# Nanobody design review: phosphoribosylglycinamide formyltransferase 2

The target was phosphoribosylglycinamide formyltransferase 2.

Target sequence: MKIGTPLSPNATRVMLLGSGELGKEVIIALQRLGVEVIAVDRYANAPGHQVAHRSHVIDMTNSDTLLNLVKLEKPHYIVPEIEAINTDVLAQIEKSGDAIVIPTVKAVQLTMTEKVFAI

Starting nanobody, numbered sequentially along the chain: QVQLQESGGGLVQAGGSLRLSCAASGYGIRFSFAAWYRQAPGKEREFVAAIDERGRTLYADSVKGRFTISRDNAKNTVYLQMNSLKPEDTAVYYCAANIFTRDEAETYWGQGTQVTVSS

Predicted structure:
């Protein structure tokens, strides 16, 4: 399976919820694999915002705002990097099929690596 | 310190139009994501429309084609243009906005404005 090209219709999109210094490193790793990365944080100019294809400054603890953002960005995968994320909203998103929730940074990097090398 | 104020509600005949406004006041504020919700008596609050900082929009199916959300960043104001109004559009309309005053975002809600559509 091809991972596609960032900012194209066939892109593979990952939304990272929490974009601090650890998030920045994850985004860089994902971009090296050809992933389109959407960085979300409560703070403006978070480290991960500086290296993502798109960035958002939102109150991620507000479930309505998060759900609407997911519907607008249409990520294939969501990675909750911080504990403050509403787990009920994440479960709703996954149950509805809007996106796949990947619980860890290592898991998303592994998943994307497998996609890059699939036929 | 940050306050949201809705205005523009009222009584209108079916087929008519109204424009709601949601203005943010406060020192050093910036709008990012904003949305309109509505609640009719005896019903749960429901999503109506949303707009992000890039101008992308999302609509509930029940209002698509009739309502238009827009924003004026210079005035820190979000609008909802409501055309072809129906009695089932009767509700209290609430604005919710993702606003940051320093480098941190929070969600604020207005007090609501009544819209009544008579048959």

Every structure and binding outcome described here was computed rather than measured.

## Round 1: E53L+E106Y

The E53L+E106Y variant's predicted binding fell far short of the starting design, which served as the reference. In the reference, binder E53 in CDR2 hydrogen-bonded to target H56, and binder E106 in CDR3 formed a salt bridge with target R42. The variant could not be placed reliably on the target. Removing the carboxylates may have cost useful polar interactions, but the effects of the two changes could not be separated.

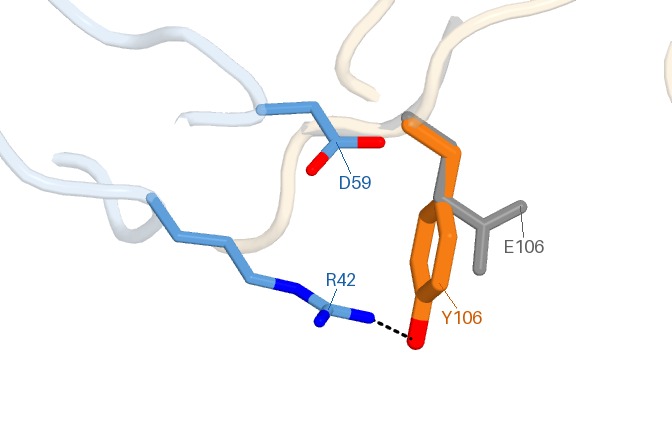
E106Y is shown with the old side chain in gray, the new one in orange, and target R42 and D59 in blue. These views use one predicted model apiece and draw its polar contacts as dashes; a bond that most other predictions lack is treated as absent in the text.

## Round 2: A35L

A35L, when placed in the reference, seemed favorable to predicted binding. The alanine in CDR1 had only grazed target N68, whereas leucine packed against this helix residue. Elsewhere, binder D52 gained contact with target H56, and binder F33 lost contact with target L72. The longer side chain probably filled spare room beside the helix. A35L was carried forward in the new reference.

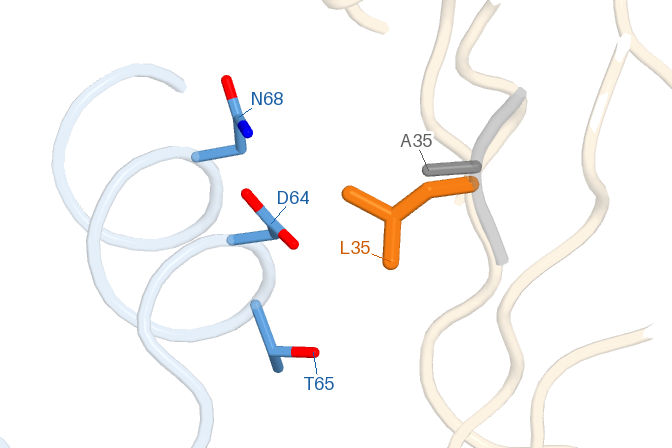
A35L is shown with target D64, T65 and N68.

## Round 3: F33R

Against the target, F33R made for a far worse predicted binder. The phenylalanine in CDR1 had rested on target T65, N68 and L69, along one face of the helix. With arginine, no dependable binding arrangement emerged. A likely reason was the cost of burying a charge on a surface that offered it no acidic partner.

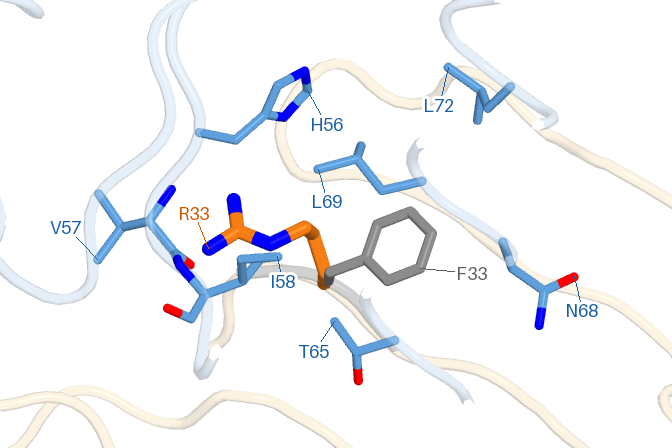
F33R is overlaid on the reference pose, with target T65, N68, L69 and L72.

## Round 4: L58T+D103R

The modelled interaction of the L58T+D103R variant lost a great deal of strength against the reference. Binder L58 in CDR2 had lain against target N68, K71 and L72, while binder D103 in CDR3 shared a backbone-to-backbone hydrogen bond with target A44. The variant's placement was uncertain. Threonine may have been too short to cover the helix, or the charge reversal may have disturbed CDR3; neither change was tested alone.

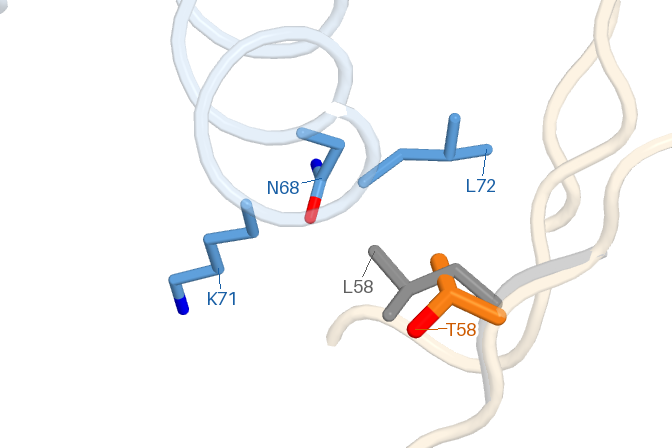
L58T is overlaid on the reference pose, with target N68, K71 and L72.

## Round 5: N98D

N98D weakened predicted binding. Binder N98 in CDR3 had packed against target I58 and T65 and hydrogen-bonded to T65 and the backbone of D59. Aspartate retained all of this except the bond to T65, while binder D52 shifted from target H56 to L72. Unlike asparagine, a charged aspartate side chain cannot donate a hydrogen bond, and its charge may also have been unwelcome near target D59.

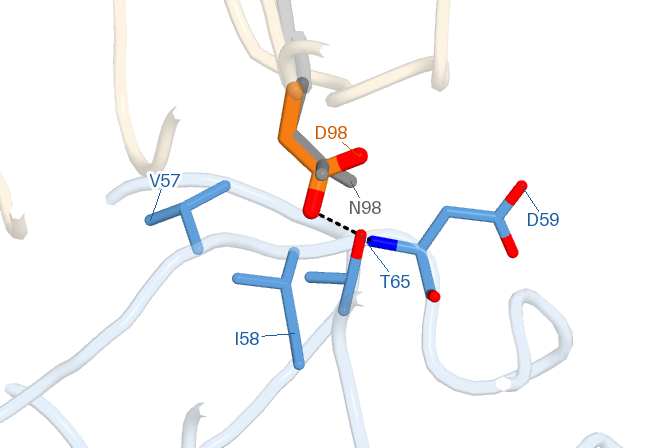
N98D is shown with target V57, I58, D59 and T65.

## Round 6: A105Y

The A105Y variant's computed binding underperformed the reference by a wide margin. Binder A105 in CDR3 had nestled against target strand residues V57 and I58, with its backbone hydrogen-bonded to that of target R42. The tyrosine variant yielded no trustworthy complex. Such a close backbone approach probably left room for a methyl group but not an aromatic ring.

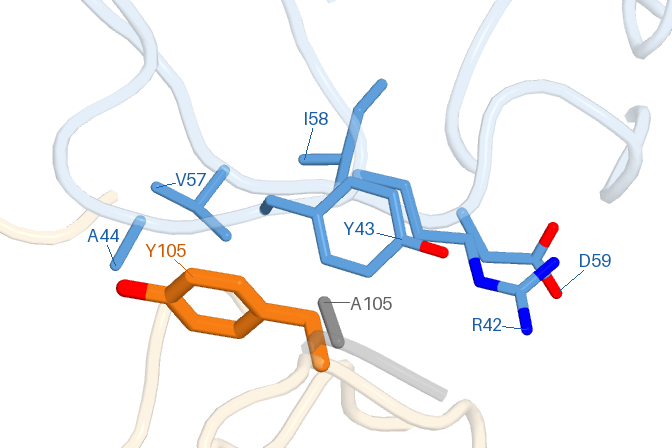
A105Y is overlaid on the reference pose, with target R42, Y43, V57 and I58.

## Round 7: F100V

Placed in the reference, F100V appeared to favor predicted binding. Both phenylalanine and valine at this CDR3 position packed against target V57. Binder D52 gained contact with target L72, while binder E53 lost its hydrogen bond to target H56. The compact valine may have fitted the strand more easily, although the contacts did not clearly explain the gain. F100V joined A35L in the reference.

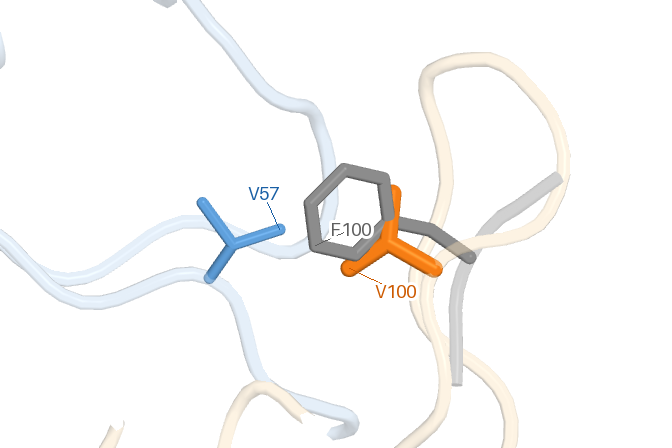
F100V is shown with target V57.

## Round 8: R54D

R54D made for an essentially unchanged binder in the predictions. Neither arginine nor aspartate at this CDR2 position held a persistent contact with the target. Neighboring binder E53 gained hydrogen bonds to target H56 and the V57 backbone, while binder D52 lost its packing against target L72. Tolerance of a charge reversal suggested that binder position 54 contributed little. The change was not kept.

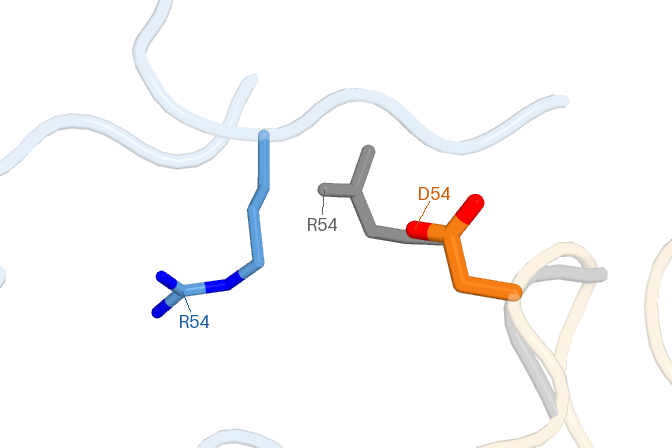
Binder R54D is shown with the target's own R54.

## Round 9: F33Q

The F33Q variant's predicted interaction lost much of the reference's strength. Where phenylalanine had packed against target T65, N68 and L69, glutamine kept only the T65 packing and formed hydrogen bonds to N68 and the T65 backbone. Among other shifts, binder N98 exchanged its hydrogen bond to target T65 for one to the V57 backbone. The new polar contacts apparently could not replace nonpolar coverage of the helix, particularly at target L69.

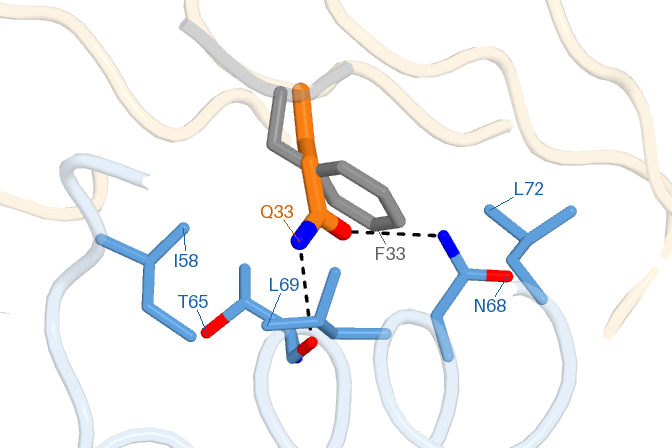
F33Q is shown with target T65, N68 and L69.

## Round 10: F33L

F33L had no appreciable effect on predicted binding. Leucine still packed against target T65 and L69 but gave up N68, which binder A50 now touched; several CDR2 contacts also shifted. Set beside the arginine and glutamine results, this suggested that binder position 33 needed a hydrophobic side chain able to reach target L69, with an aromatic ring optional. The reference retained F33.

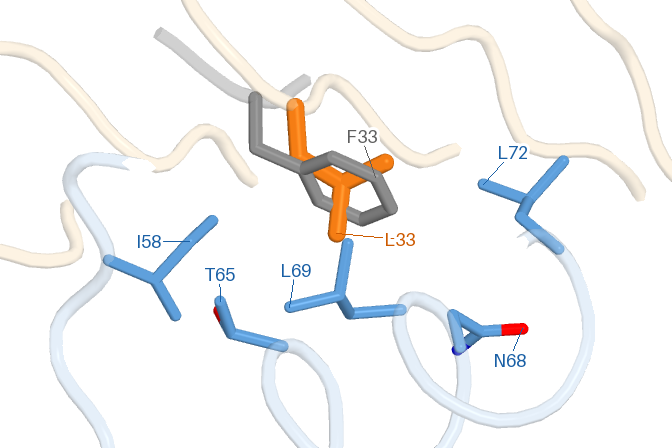
F33L is shown with target T65, N68 and L69.

## Round 11: R56L

The R56L variant's modelled binding underperformed the reference. Binder R56 in CDR2 had leaned on target L72 and formed a salt bridge with target E73, despite lying near the positively charged target R54. Leucine preserved the L72 contact and removed the like-charge pairing, but lost the salt bridge. The attraction to E73 seemed to be worth more than any relief from repulsion.

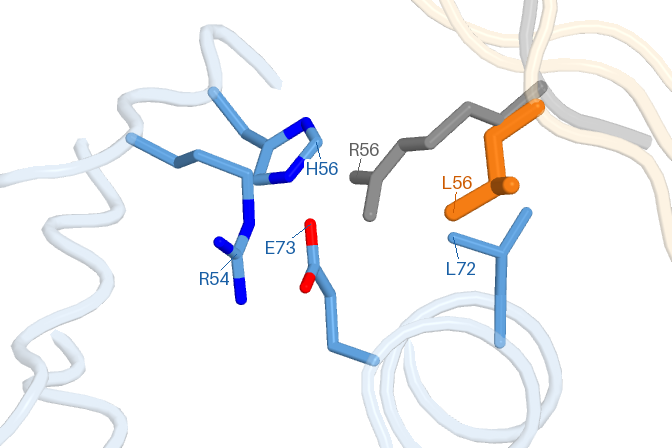
R56L is shown with target R54, H56, L72 and E73.

## Round 12: L58F+D103G

L58F+D103G, when placed in the reference, seemed highly unfavorable to computed binding. Binder L58 had contacted target N68 and K71, whereas phenylalanine touched only K71. Glycine at binder position 103 preserved the backbone hydrogen bond to target A44. The lost N68 contact pointed to a poor fit of the rigid ring on the helix, though this round alone could not exclude a cost from glycine.

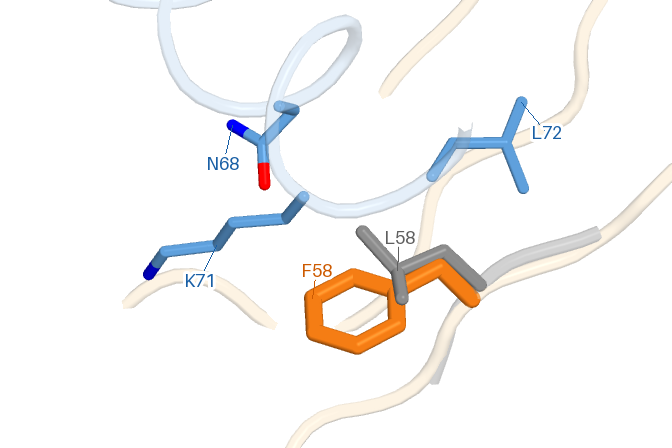
L58F is shown with target N68, K71 and L72.

## Round 13: D52S+N98D

Against the target, D52S+N98D made for a much poorer predicted binder. Binder D52 in CDR2 had packed against target H56 and L72, close to the like-charged E73; serine only brushed H56. Binder D98 this time kept the hydrogen bond to target T65 but lost the one to the D59 backbone, and binder T107 also lost its bond to D59. The drop exceeded that of N98D alone, hinting at an added cost from serine, although the reference had changed in between.

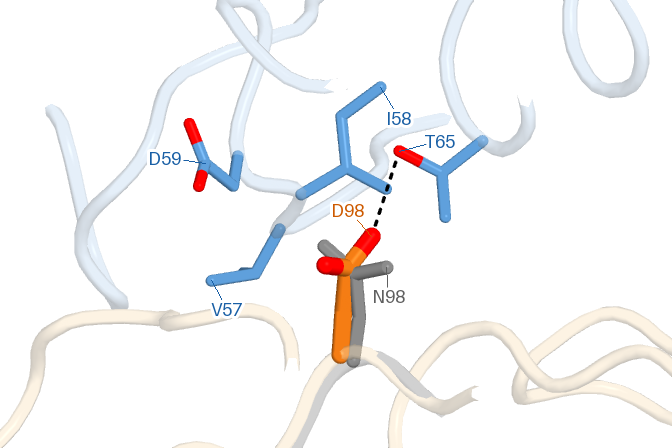
N98D is shown with target V57, I58, D59 and T65.

## Round 14: F31I+D103G

The modelled interaction of the F31I+D103G variant gained strength over the reference. Binder position 31 in CDR1 had no lasting target contact before or after, and binder G103 maintained aspartate's backbone hydrogen bond to target A44. The contacts therefore did not explain the gain, and neither change could be credited alone. The result did make L58F the likelier cause of the loss in round 12. Both changes were carried forward alongside A35L and F100V.

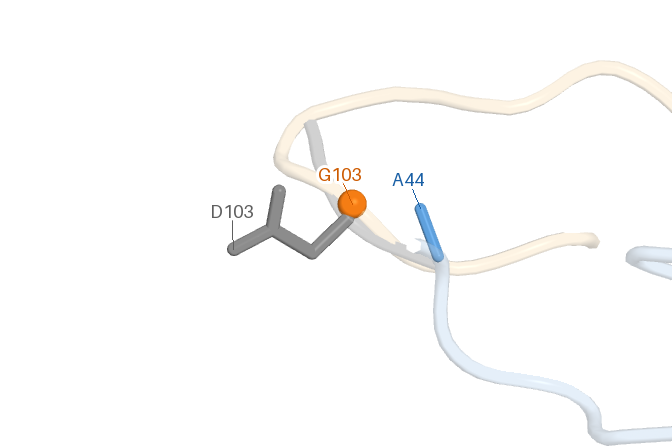
D103G is shown with target A44.

## Round 15: D52H

D52H sharply weakened predicted binding. Histidine kept aspartate's contact with target L72 and removed the negative charge near target E73, but no longer packed against target H56. Binder S32 also lost its packing against target V57, and binder N98 traded its hydrogen bond to target T65 for one to the V57 backbone. The bulkier ring may have fitted poorly between strand and helix, unsettling contacts farther away.

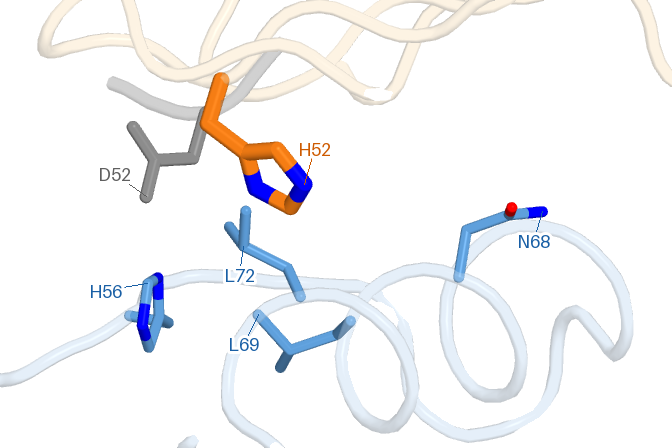
D52H is shown with target H56, N68, L69 and L72.

## Round 16: A105W+E106K

The A105W+E106K variant's predicted binding trailed the reference badly. Binder A105 had packed against target V57 and I58 and bonded to the R42 backbone, while binder E106 by now only skimmed target D59. No reliable complex emerged for the variant. Crowding by tryptophan would be consistent with the A105Y result, but a contribution from the charge reversal could not be ruled out.

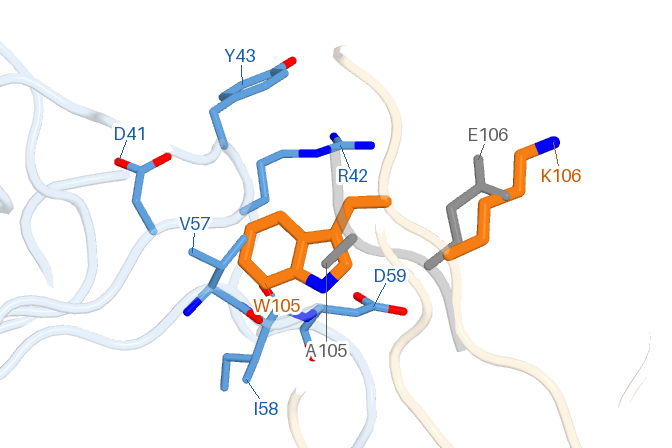
A105W+E106K is overlaid on the reference pose, with target R42, V57, I58 and D59.

## Round 17: R30W

In the reference, R30W seemed inconsequential for predicted binding. The arginine in CDR1 had made only glancing contact with target A44 and V57, whereas tryptophan packed against V57. This position probably lay at the rim of the interface, where added packing brought little net benefit. The change was not carried forward.

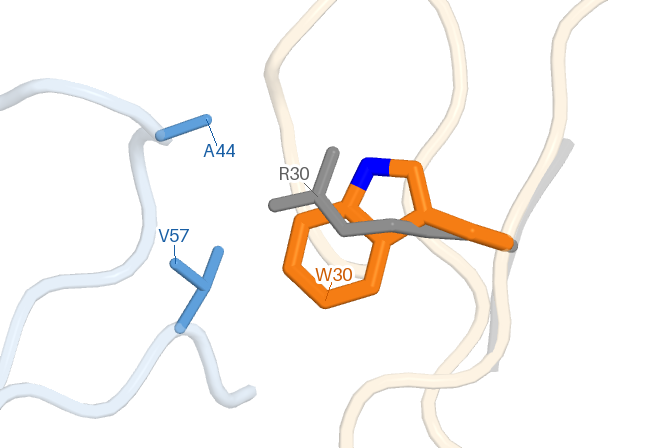
R30W is shown with target A44 and V57.

## Round 18: N98T+E104L

N98T+E104L made for a worse binder in the predictions. Binder T98 still touched target I58 but lost asparagine's contacts with T65 and the D59 backbone, and binder T107 lost its hydrogen bond to D59. Further along CDR3, L104 kept glutamate's packing against target R42 and Y43 but could not form the salt bridge with R42. Either set of lost interactions could have accounted for the decline.

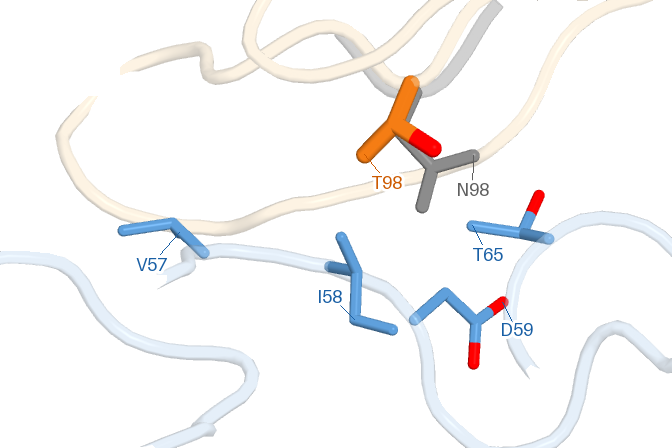
N98T is shown with target V57, I58, D59 and T65.

## Round 19: F33G+L58G

The computed interaction of the F33G+L58G variant was far weaker than that of the reference. Binder F33 had covered target T65, N68 and L69, and binder L58 had covered target N68 and K71. Without these side chains, the nanobody found no well-defined position. Lost helix packing was the probable cause, perhaps compounded by glycine's flexibility, though each change's share remained unknown.

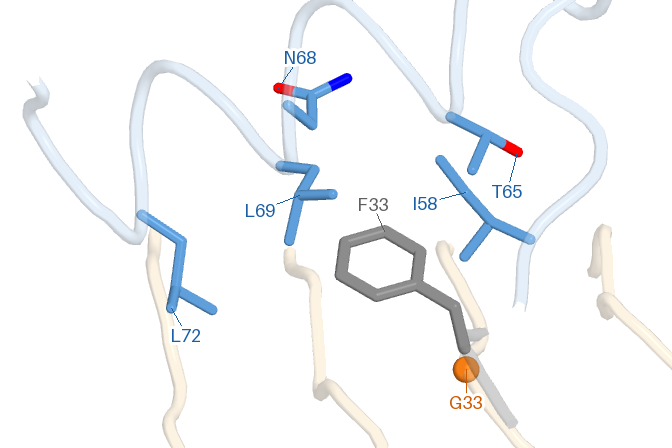
F33G is overlaid on the reference pose, with target T65, N68, L69 and L72.

## The resulting design and the target's preferences

The best design was the round 14 reference, carrying F31I+A35L+F100V+D103G. It was predicted to bind far better than the start, and its interface was modelled with confidence.

Final sequence: QVQLQESGGGLVQAGGSLRLSCAASGYGIRISFALWYRQAPGKEREFVAAIDERGRTLYADSVKGRFTISRDNAKNTVYLQMNSLKPEDTAVYYCAANIVTRGEAETYWGQGTQVTVSS

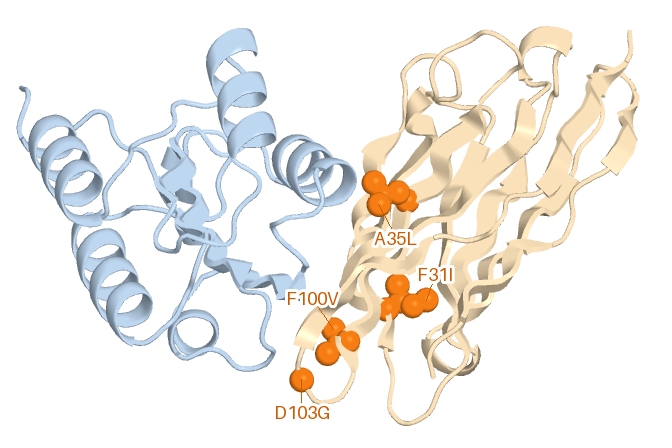
The whole final complex is shown with the target in pale blue, the binder in pale orange, and side chains that differ from the start as orange spheres.

Along the target helix from D64 to E73, the predictions favored fitted hydrophobic side chains on the binder: phenylalanine or leucine at 33, leucine at 35, and probably leucine at 58, which was only varied in pairs. Binder R56 supplied a useful salt bridge to target E73, and binder D52 was preferred against target H56 and L72 despite the nearby like charge. The binder's framework residues Y37, R45 and F47 also met the helix at D64 or N68, but were never varied.

At the target strand and loops, the predictions favored a hydrogen-bonding asparagine at binder position 98, a compact valine at 100 and a small alanine at 105. Binder position 103 bonded to target A44 through its backbone and appeared to need no side chain. Binder S32, E104 and T107 made polar contacts with target V57, R42 and D59 respectively, though their individual value was not isolated.

The predictions argued against polar or charged residues at binder position 33, bulky rings at 105, histidine at 52, aspartate at 98, and loss of the positive charge at 56. Overall, they favored a binder that covered the helix with nonpolar side chains and kept CDR3 compact enough to hydrogen-bond with the target's backbone.